The starting design is an antibody Fv, with heavy chain (HC) and light chain (LC) variable domains, modelled against a U-box domain-containing protein from Streblomastix strix. All structures and outcomes described here are computed predictions, and none has been tested experimentally.

Starting design: VH: QVQLVQSGAEVKKPGSSVKVSCKASGGSISNSVISWVRQAPGQGLEWMGWIVVIFDDTNYAQKFQGRVIITADESSNTAYMELNSLKSEDTAVYYCAKRDIRRGPNGRLQVDDDREIWGQGTMVTVSS VL: DIVLTQTPLSLPVSLGDQASISCRSSQSLVRKNGPTFLHWYLQKPGQSPKLLIYKASNRASGVPDRFSGSGSGTDFTLKISRVEAEDLGVYFCSQNFNFLQPTFGAGTKLELK

Target, possibly a single domain of the protein: MNEGFICPITQEIMVDPVIAEDGISYEREAIVDWLKVNKTSPITRQRMSGRLQPDLELKKKIEYKN

Folding the sequences together gives this model.
């Protein structure tokens, strides 16, 4: 399974990864902006809320490799 | 100038496995996304998966999930694609393709869509 | 998966003709304030695919200006203003809008009449 180091919206290495309700990590700013207009996953297109959780484990992995 | 050189053609029996190599020269694979794409004779292109090399982060097409393993060895500057449980419909040319990860104008590292280098392809024939 | 439908599947031309190839996506490939993740490739006979157009309308390095891409949303077009012999081959559109499941169109063969 993909660990999600690259934001699916921006296609950039994430700096502030958050996990959305679809279980996918996104750059916080990007998914927040997406969910302002779309109440769906950018990837699955299934409906989801704006609930986001910091992906601190992934953030540590990104910072360690950088 | 970056080049990707793939291993030679292979003939395999059904049920066996194949491991295709993709060696880069003229540049490192470390800051790259390496994708694997196949093309059956006379057919179109089919994405199989990719690896973000520095993070060892892999992602596979659902069709190949459980049969494909993509790896990279930074010390040899080589990526690999292993396809298991081969069937006759796996007969195809297998390509690797490389996109760089570079710092963009906003200072963040991004996958470049504007530059993509392809290997020469590896013919894999699966027949009795 | 995002399905890309190319038309026509075969496009016979004479050298010097204008050519136009369509790619339609089953889903929008545009996010608000973001790029369009639709790309075009040419595979010449016996060769690997080569990137022509990235992000719908940007020519890759070394691609002549007779190639242009346009479109947004679900409908995209690749145009060749004057076909040359080196342009013959199969053209594919590709999307990585879904970065986790990129897909290709079936291809359009540009060939001499």
């Amino acid at each position: 399974m993909n660990e999600g180091f690259i934001c699916p919206i921006t296609q950039e290495i994430m700096v502030d990864p958050v996990i959305a309700e679809d279980g996918i990590s996104y750059e916080r700013e990007a998914i927040v902006d997406w969910l302002k207009v779309n109440k769906t996953s950018p990837i699955t297109r299934q409906r989801m809320s704006g609930r986001l959780q910091p992906d601190l484990e992934l953030k540590k992995k990104i910072e360690y490799k950088n | 100038q970056v080049q990707l050189v793939q291993s030679g053609a292979e003939v395999k029996k059904p049920g066996s496995s194949v491991k295709v190599s993709c060696k880069a020269s003229g540049g490192s694979i470390s800051n790259s996304v390496i994708s694997w794409v196949r093309q059956a004779p006379g057919q179109g292109l089919e994405w199989m998966g990719w690896i973000v090399v520095i993070f060892d982060d892999t992602n596979y097409a659902q069709k190949f999930q459980g049969r494909v393993i993509i790896t990279a060895d930074e010390s040899s500057n080589t990526a690999y694609m292993e396809l298991n449980s081969l069937k006759s419909e796996d007969t195809a040319v297998y390509y690797c393709a490389k996109r760089d990860i570079r710092r963009g104008p906003n200072g963040r590292l991004q996958v470049d869509d504007d530059r993509e280098i392809w290997g020469q392809g590896t013919m894999v024939t699966v027949s009795s | 998966d995002i399905v890309l439908t190319q038309t026509p599947l075969s496009l016979p031309v004479s050298l010097g003709d204008q050519a136009s190839i369509s790619c339609r996506s089953s889903q929008s490939l545009v996010r608000k304030n973001g790029p369009t993740f639709l790309h075009w490739y040419l595979q010449k006979p016996g060769q690997s695919p080569k990137l022509l157009i990235y992000k719908a309308s940007n020519r890759a390095s070394g691609v002549p200006d007779r190639f242009s891409g346009s479109g947004s949303g679900t409908d995209f077009t690749l145009k060749i203003s004057r076909v040359e012999a080196e342009d013959l081959g199969v053209y594919f559109c590709s999307q990585n809008f879904n970065f986790l499941q990129p897909t290709f169109g079936a291809g359009t063969k540009l060939e001499l009449k």

Numbering runs sequentially along each chain, without an antibody scheme. HC CDR-H2 lies against the target's N-terminal segment and reaches its K65, while CDR-H3 pairs with the backbone of target Q11 and I13. The LC loops CDR-L1 and CDR-L3 cover target I9, Q11, W34, I43 and R45. Each design below is compared with the parent sequence, the best one so far.

## Design 1: LC F97Y

LC F97Y is predicted to be neutral and is not kept. Either ring at this CDR-L3 position only grazes the target near its P8, so the added hydroxyl seems to contribute little.

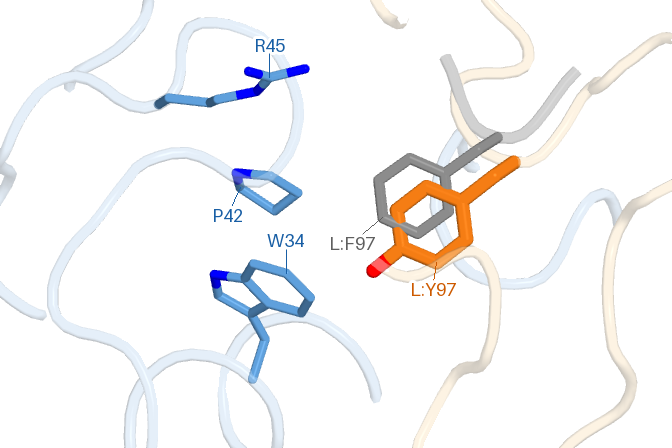
LC F97Y with target W34, P42 and R45, showing the old side chain in gray, the new one in orange and target residues in blue. Here and below, any dashes link polar atoms that lie close in one sampled model; the description keeps to bonds found in a majority of the models.

## Design 2: HC L109Q

With HC L109Q, predicted binding is stronger, and this becomes the parent sequence. In CDR-H3, glutamine preserves leucine's backbone pairing and packing with target I13 and adds a hydrogen bond to target N66. HC R108 also gains a salt bridge to target E12. These gains apparently outweigh the hydrogen bonds lost from HC I54 to target K65 and from LC N96 to target Q11.

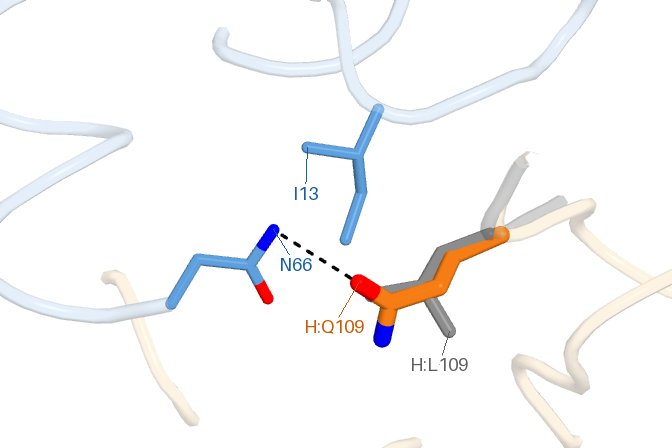
HC L109Q with target I13 and N66.

## Design 3: LC G34I

LC G34I is computed to be favorable and is carried forward. Glycine at this CDR-L1 position makes no lasting contact, whereas isoleucine rests against target I9. Burying these hydrophobic surfaces is the likely benefit.

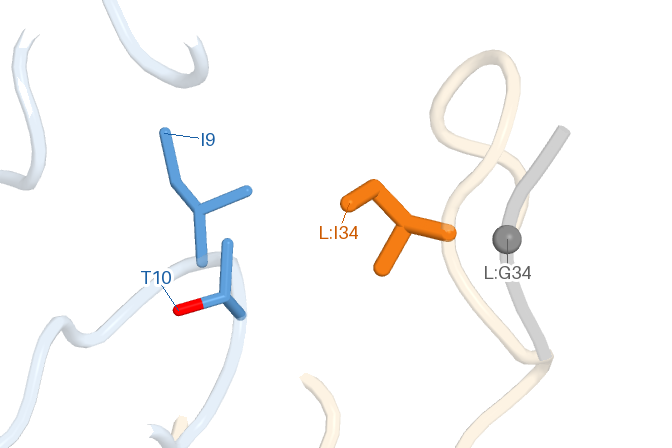
LC G34I with target I9 and T10.

## Design 4: HC I54E + LC L100F

HC I54E + LC L100F scores below the parent sequence and is dropped. In CDR-H2, glutamate only skims target K65, as isoleucine does, and forms no salt bridge. In CDR-L3, phenylalanine packs against target P8, replacing leucine's faint contact with target I24 and I43. Neither mutation can be blamed individually.

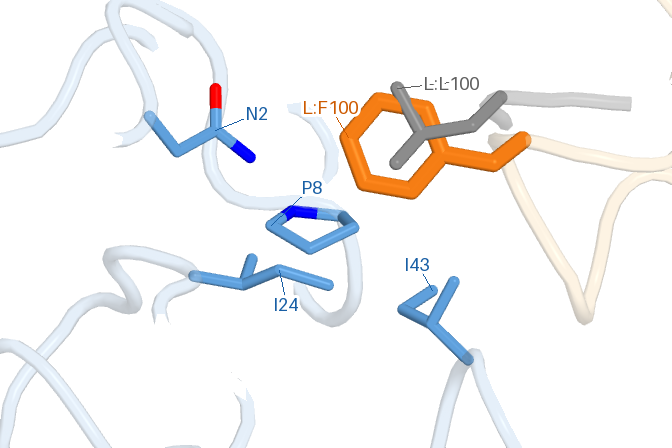
LC L100F with target N2, P8, I24 and I43.

## Design 5: LC I34P

The predicted effect of LC I34P is negative, so isoleucine stays. Proline, like glycine, has no sustained target contact, which supports the idea that reaching target I9 is what helps here.

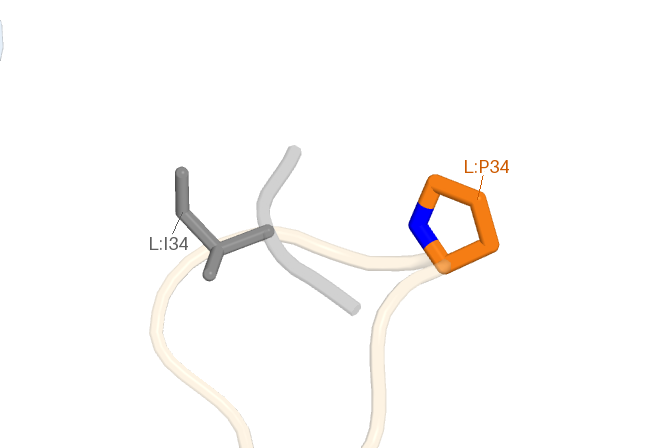
LC I34P, with the old binder laid onto the new pose and no target residue close enough to draw.

## Design 6: HC R108I

HC R108I is predicted to be strongly deleterious and is rejected. This CDR-H3 arginine lies against target E12 and V15 and forms salt bridges with target E12 and E27. Isoleucine cannot complement that acidic patch, a plausible cause. The variant cannot be placed reliably on the target, so its contacts are unknown.

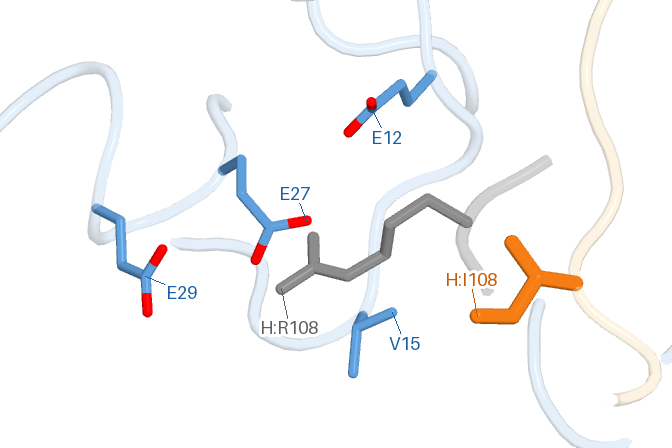
HC R108I laid onto the earlier design's pose, with target E12, V15, E27 and E29.

## Design 7: LC F37T

LC F37T makes predicted binding much weaker and is discarded. The CDR-L1 ring packs against target Q11, which the smaller threonine scarcely reaches. LC R31 also exchanges its hydrogen bond to the backbone of target P42 for one to target I9, so the ring may help position its loop.

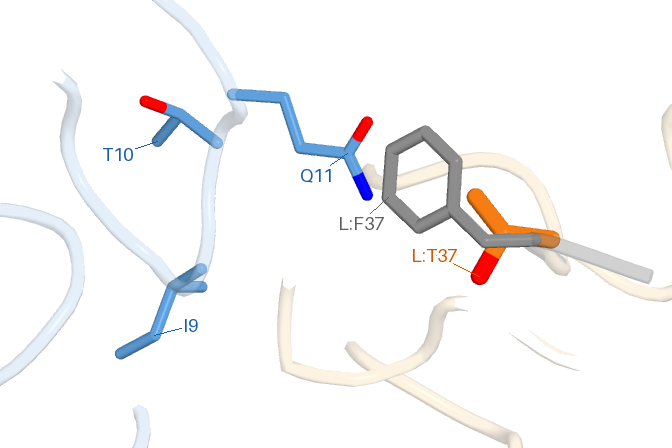
LC F37T with target I9, T10 and Q11.

## Design 8: LC R31K

LC R31K is computed to be unfavorable, and the parent sequence stands. This CDR-L1 arginine contacts target I9 and W34 and hydrogen-bonds to the backbone of target P42. Lysine retains only the packing against target W34, suggesting that positive charge alone cannot replace the flat guanidinium group.

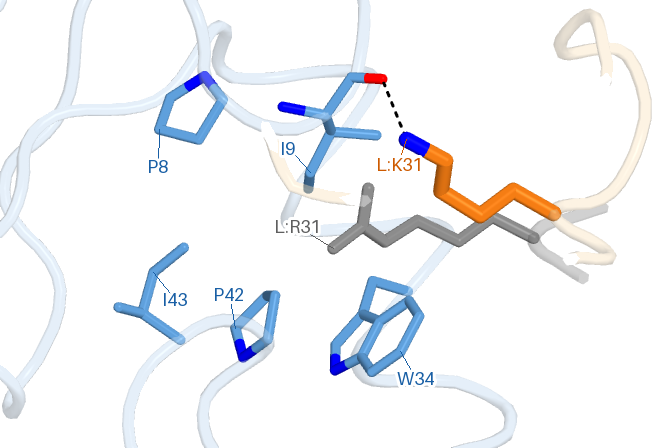
LC R31K with target P8, I9, W34, P42 and I43.

## Design 9: HC F55L

HC F55L scores far below the parent sequence and is not kept. Both CDR-H2 side chains sit against target F5, I13 and K65, and the loop even gains hydrogen bonds, although HC I101 loses its packing against target I13. The contacts do not explain so large a drop; perhaps the aromatic ring fills the site more completely.

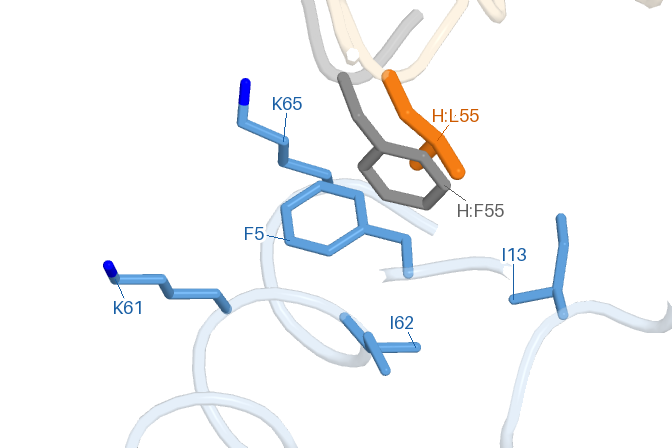
HC F55L with target F5, I13, K61, I62 and K65.

## Design 10: HC Q110R

HC Q110R leaves predicted binding about the same, and glutamine stays. Arginine keeps this CDR-H3 position's packing against target E12 but forms no salt bridge, and it loses a hydrogen bond to the backbone of target T10. Placing opposite charges near each other does not guarantee a gain.

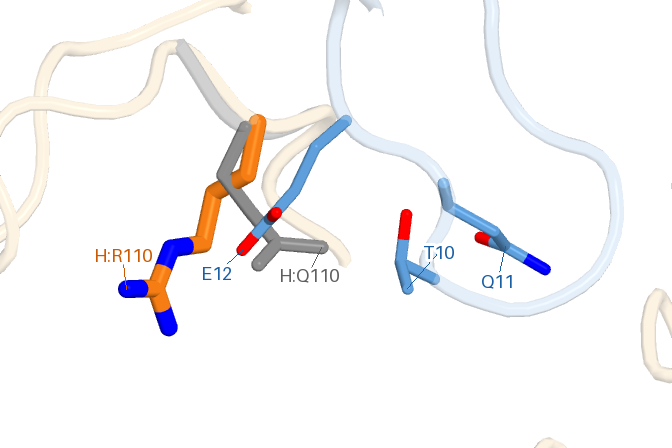
HC Q110R with target T10, Q11 and E12.

## Design 11: LC N98V

LC N98V is predicted to be deleterious and is dropped. Valine in CDR-L3 packs more firmly against target I43, and its neighbors gain contacts. However, HC Q110 and LC R31 lose their hydrogen bonds to the backbone of target T10 and P42, respectively. A closer local fit may come at the cost of disturbing other loops.

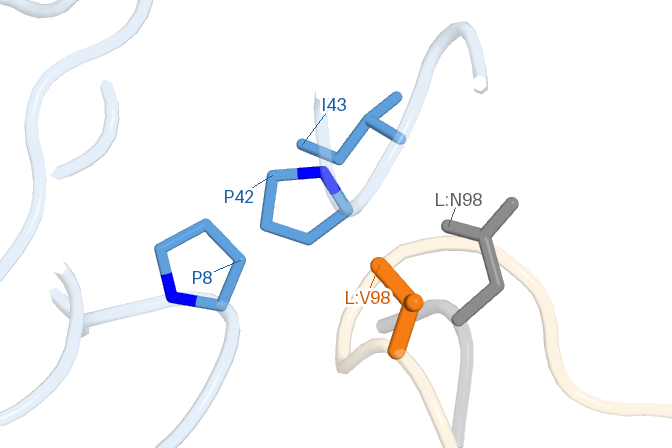
LC N98V with target P8, P42 and I43.

## Design 12: LC V30H

LC V30H scores about level with the parent sequence and is not adopted. Both side chains merely brush target W34, consistent with a peripheral position in CDR-L1.

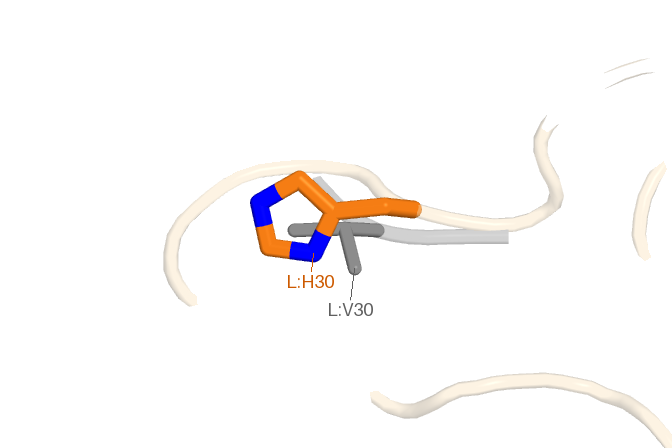
LC V30H, with no target residue close enough to draw.

## Design 13: LC N96D + LC F97Y

The predicted effect of LC N96D + LC F97Y is positive, and both mutations enter the parent sequence. In CDR-L3, aspartate keeps asparagine's backbone and side-chain hydrogen bonds to target Q11, tyrosine makes only glancing contact, and LC L100 gains packing against target P8. Since LC F97Y alone is predicted to be neutral in an earlier background, the gain may come from aspartate, a stronger hydrogen-bond acceptor, but LC N96D is never tested alone.

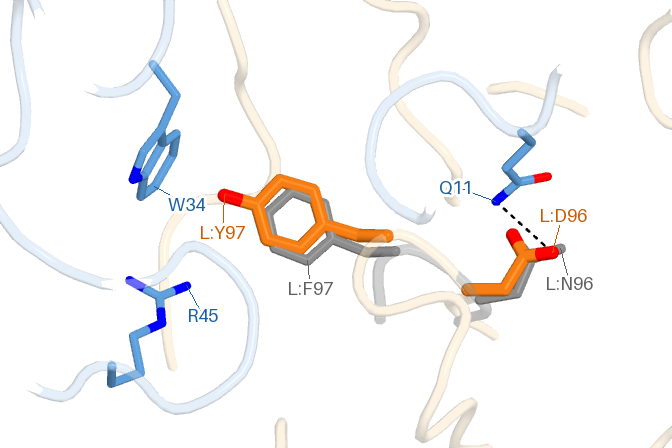
LC N96D + LC F97Y with target Q11, W34 and R45.

## Design 14: LC R31Y

Predicted binding is much weaker with LC R31Y, so arginine stays. Tyrosine lies against target W34 and N38 but gives up target I9 and the hydrogen bond to target P42. A rigid ring apparently cannot reproduce arginine's combination of packing and bonding.

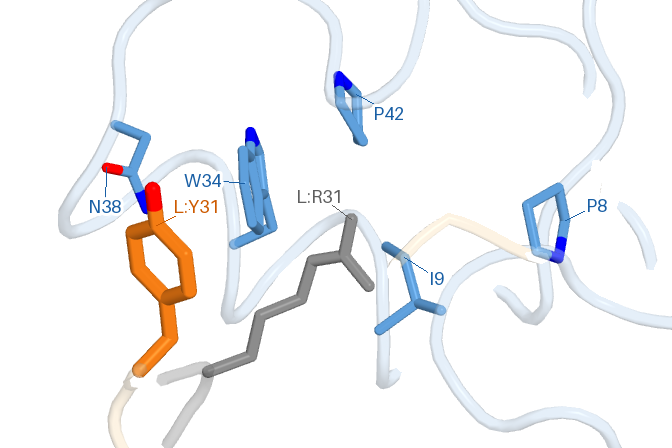
LC R31Y with target P8, I9, W34, N38 and P42.

## Design 15: LC D96T + LC L100N

LC D96T + LC L100N is computed to be unfavorable and is discarded. Threonine holds target Q11 through the backbone only, and polar asparagine loses most of leucine's contact with target P8. Packing also falls away between HC V111 and target Q11, and between LC F99 and target P8. Either mutation, or both, could be responsible.

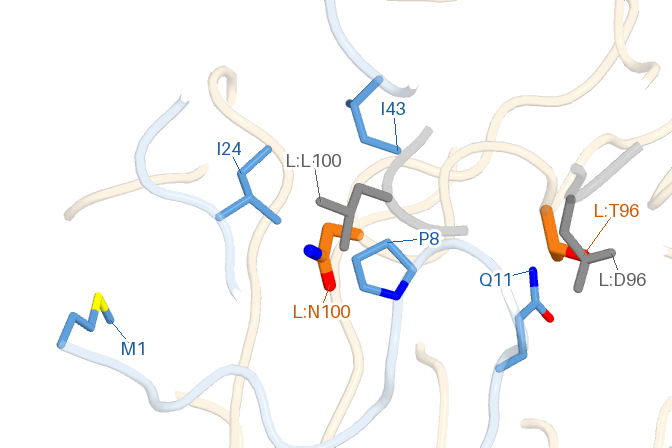
LC D96T + LC L100N with target M1, P8, Q11, I24 and I43.

## Design 16: LC R31M

LC R31M has a strongly negative predicted effect and is rejected. Methionine preserves the packing against target I9 and W34 but cannot donate a hydrogen bond to target P42. Lysine and tyrosine also miss that bond, which suggests it is an important part of arginine's contribution.

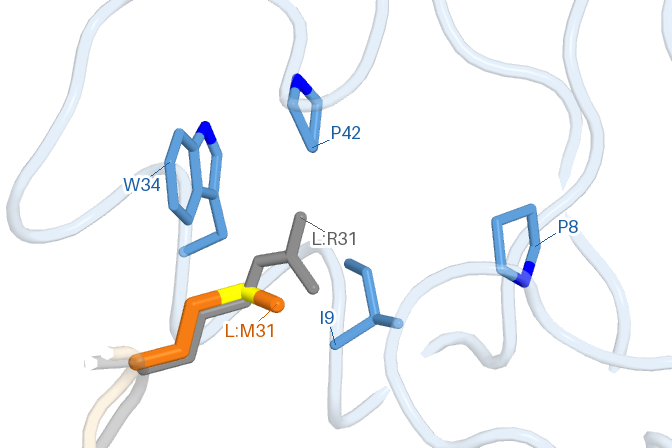
LC R31M with target P8, I9, W34 and P42.

## Design 17: HC D57M

With HC D57M, the design scores far below the parent sequence and is not kept. This CDR-H2 aspartate packs against target F5 and hydrogen-bonds to its backbone. Methionine spreads across target E3, G4 and F5 without that bond, and LC L100 loses its packing against target P8. Broader contact seems a poor substitute for a polar anchor.

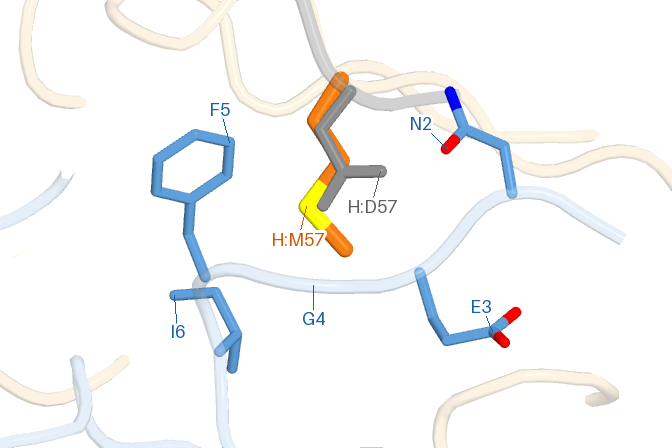
HC D57M with target N2, E3, G4, F5 and I6.

## What this target wants

The best sequence is design 13, carrying HC L109Q + LC G34I + LC N96D + LC F97Y. It scores far above the starting design, and its interface is predicted with moderate confidence.

Final design: VH: QVQLVQSGAEVKKPGSSVKVSCKASGGSISNSVISWVRQAPGQGLEWMGWIVVIFDDTNYAQKFQGRVIITADESSNTAYMELNSLKSEDTAVYYCAKRDIRRGPNGRQQVDDDREIWGQGTMVTVSS VL: DIVLTQTPLSLPVSLGDQASISCRSSQSLVRKNIPTFLHWYLQKPGQSPKLLIYKASNRASGVPDRFSGSGSGTDFTLKISRVEAEDLGVYFCSQDYNFLQPTFGAGTKLELK

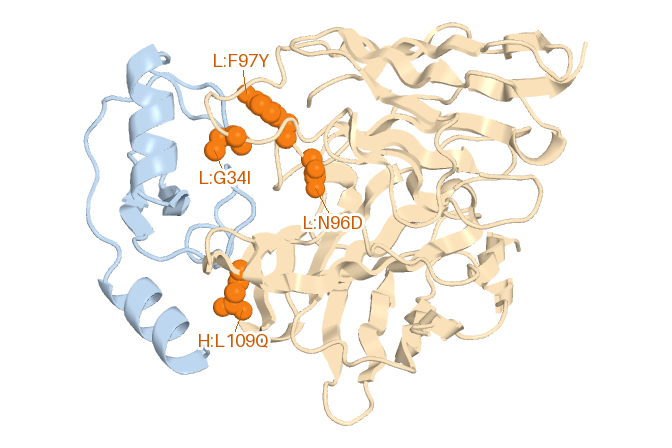
The whole final complex, with the target in pale blue, the binder in pale orange and side chains that differ from the start as orange spheres.

The predictions favor a binder that pairs CDR-H3 with the backbone of target Q11 and I13 and surrounds that pairing with specific polar anchors. These are arginine at HC 108 for target E12 and E27, aspartate at HC 57 for the backbone of target F5, and arginine at LC 31 for the backbone of target P42. Glutamine at HC 109 is favored near target N66, as, less certainly, is aspartate at LC 96 beside target Q11.

For packing, they favor phenylalanine at HC 55 against target F5, I13 and K65, phenylalanine at LC 37 against target Q11, and isoleucine at LC 34 against target I9. LC 30, LC 97 and HC 110 tolerate the mutations tried. The predictions argue against shrinking the aromatic residues at HC 55 and LC 37, placing proline at LC 34 or valine at LC 98, replacing LC R31 even with lysine, and trading a charged anchor for hydrophobic contact alone.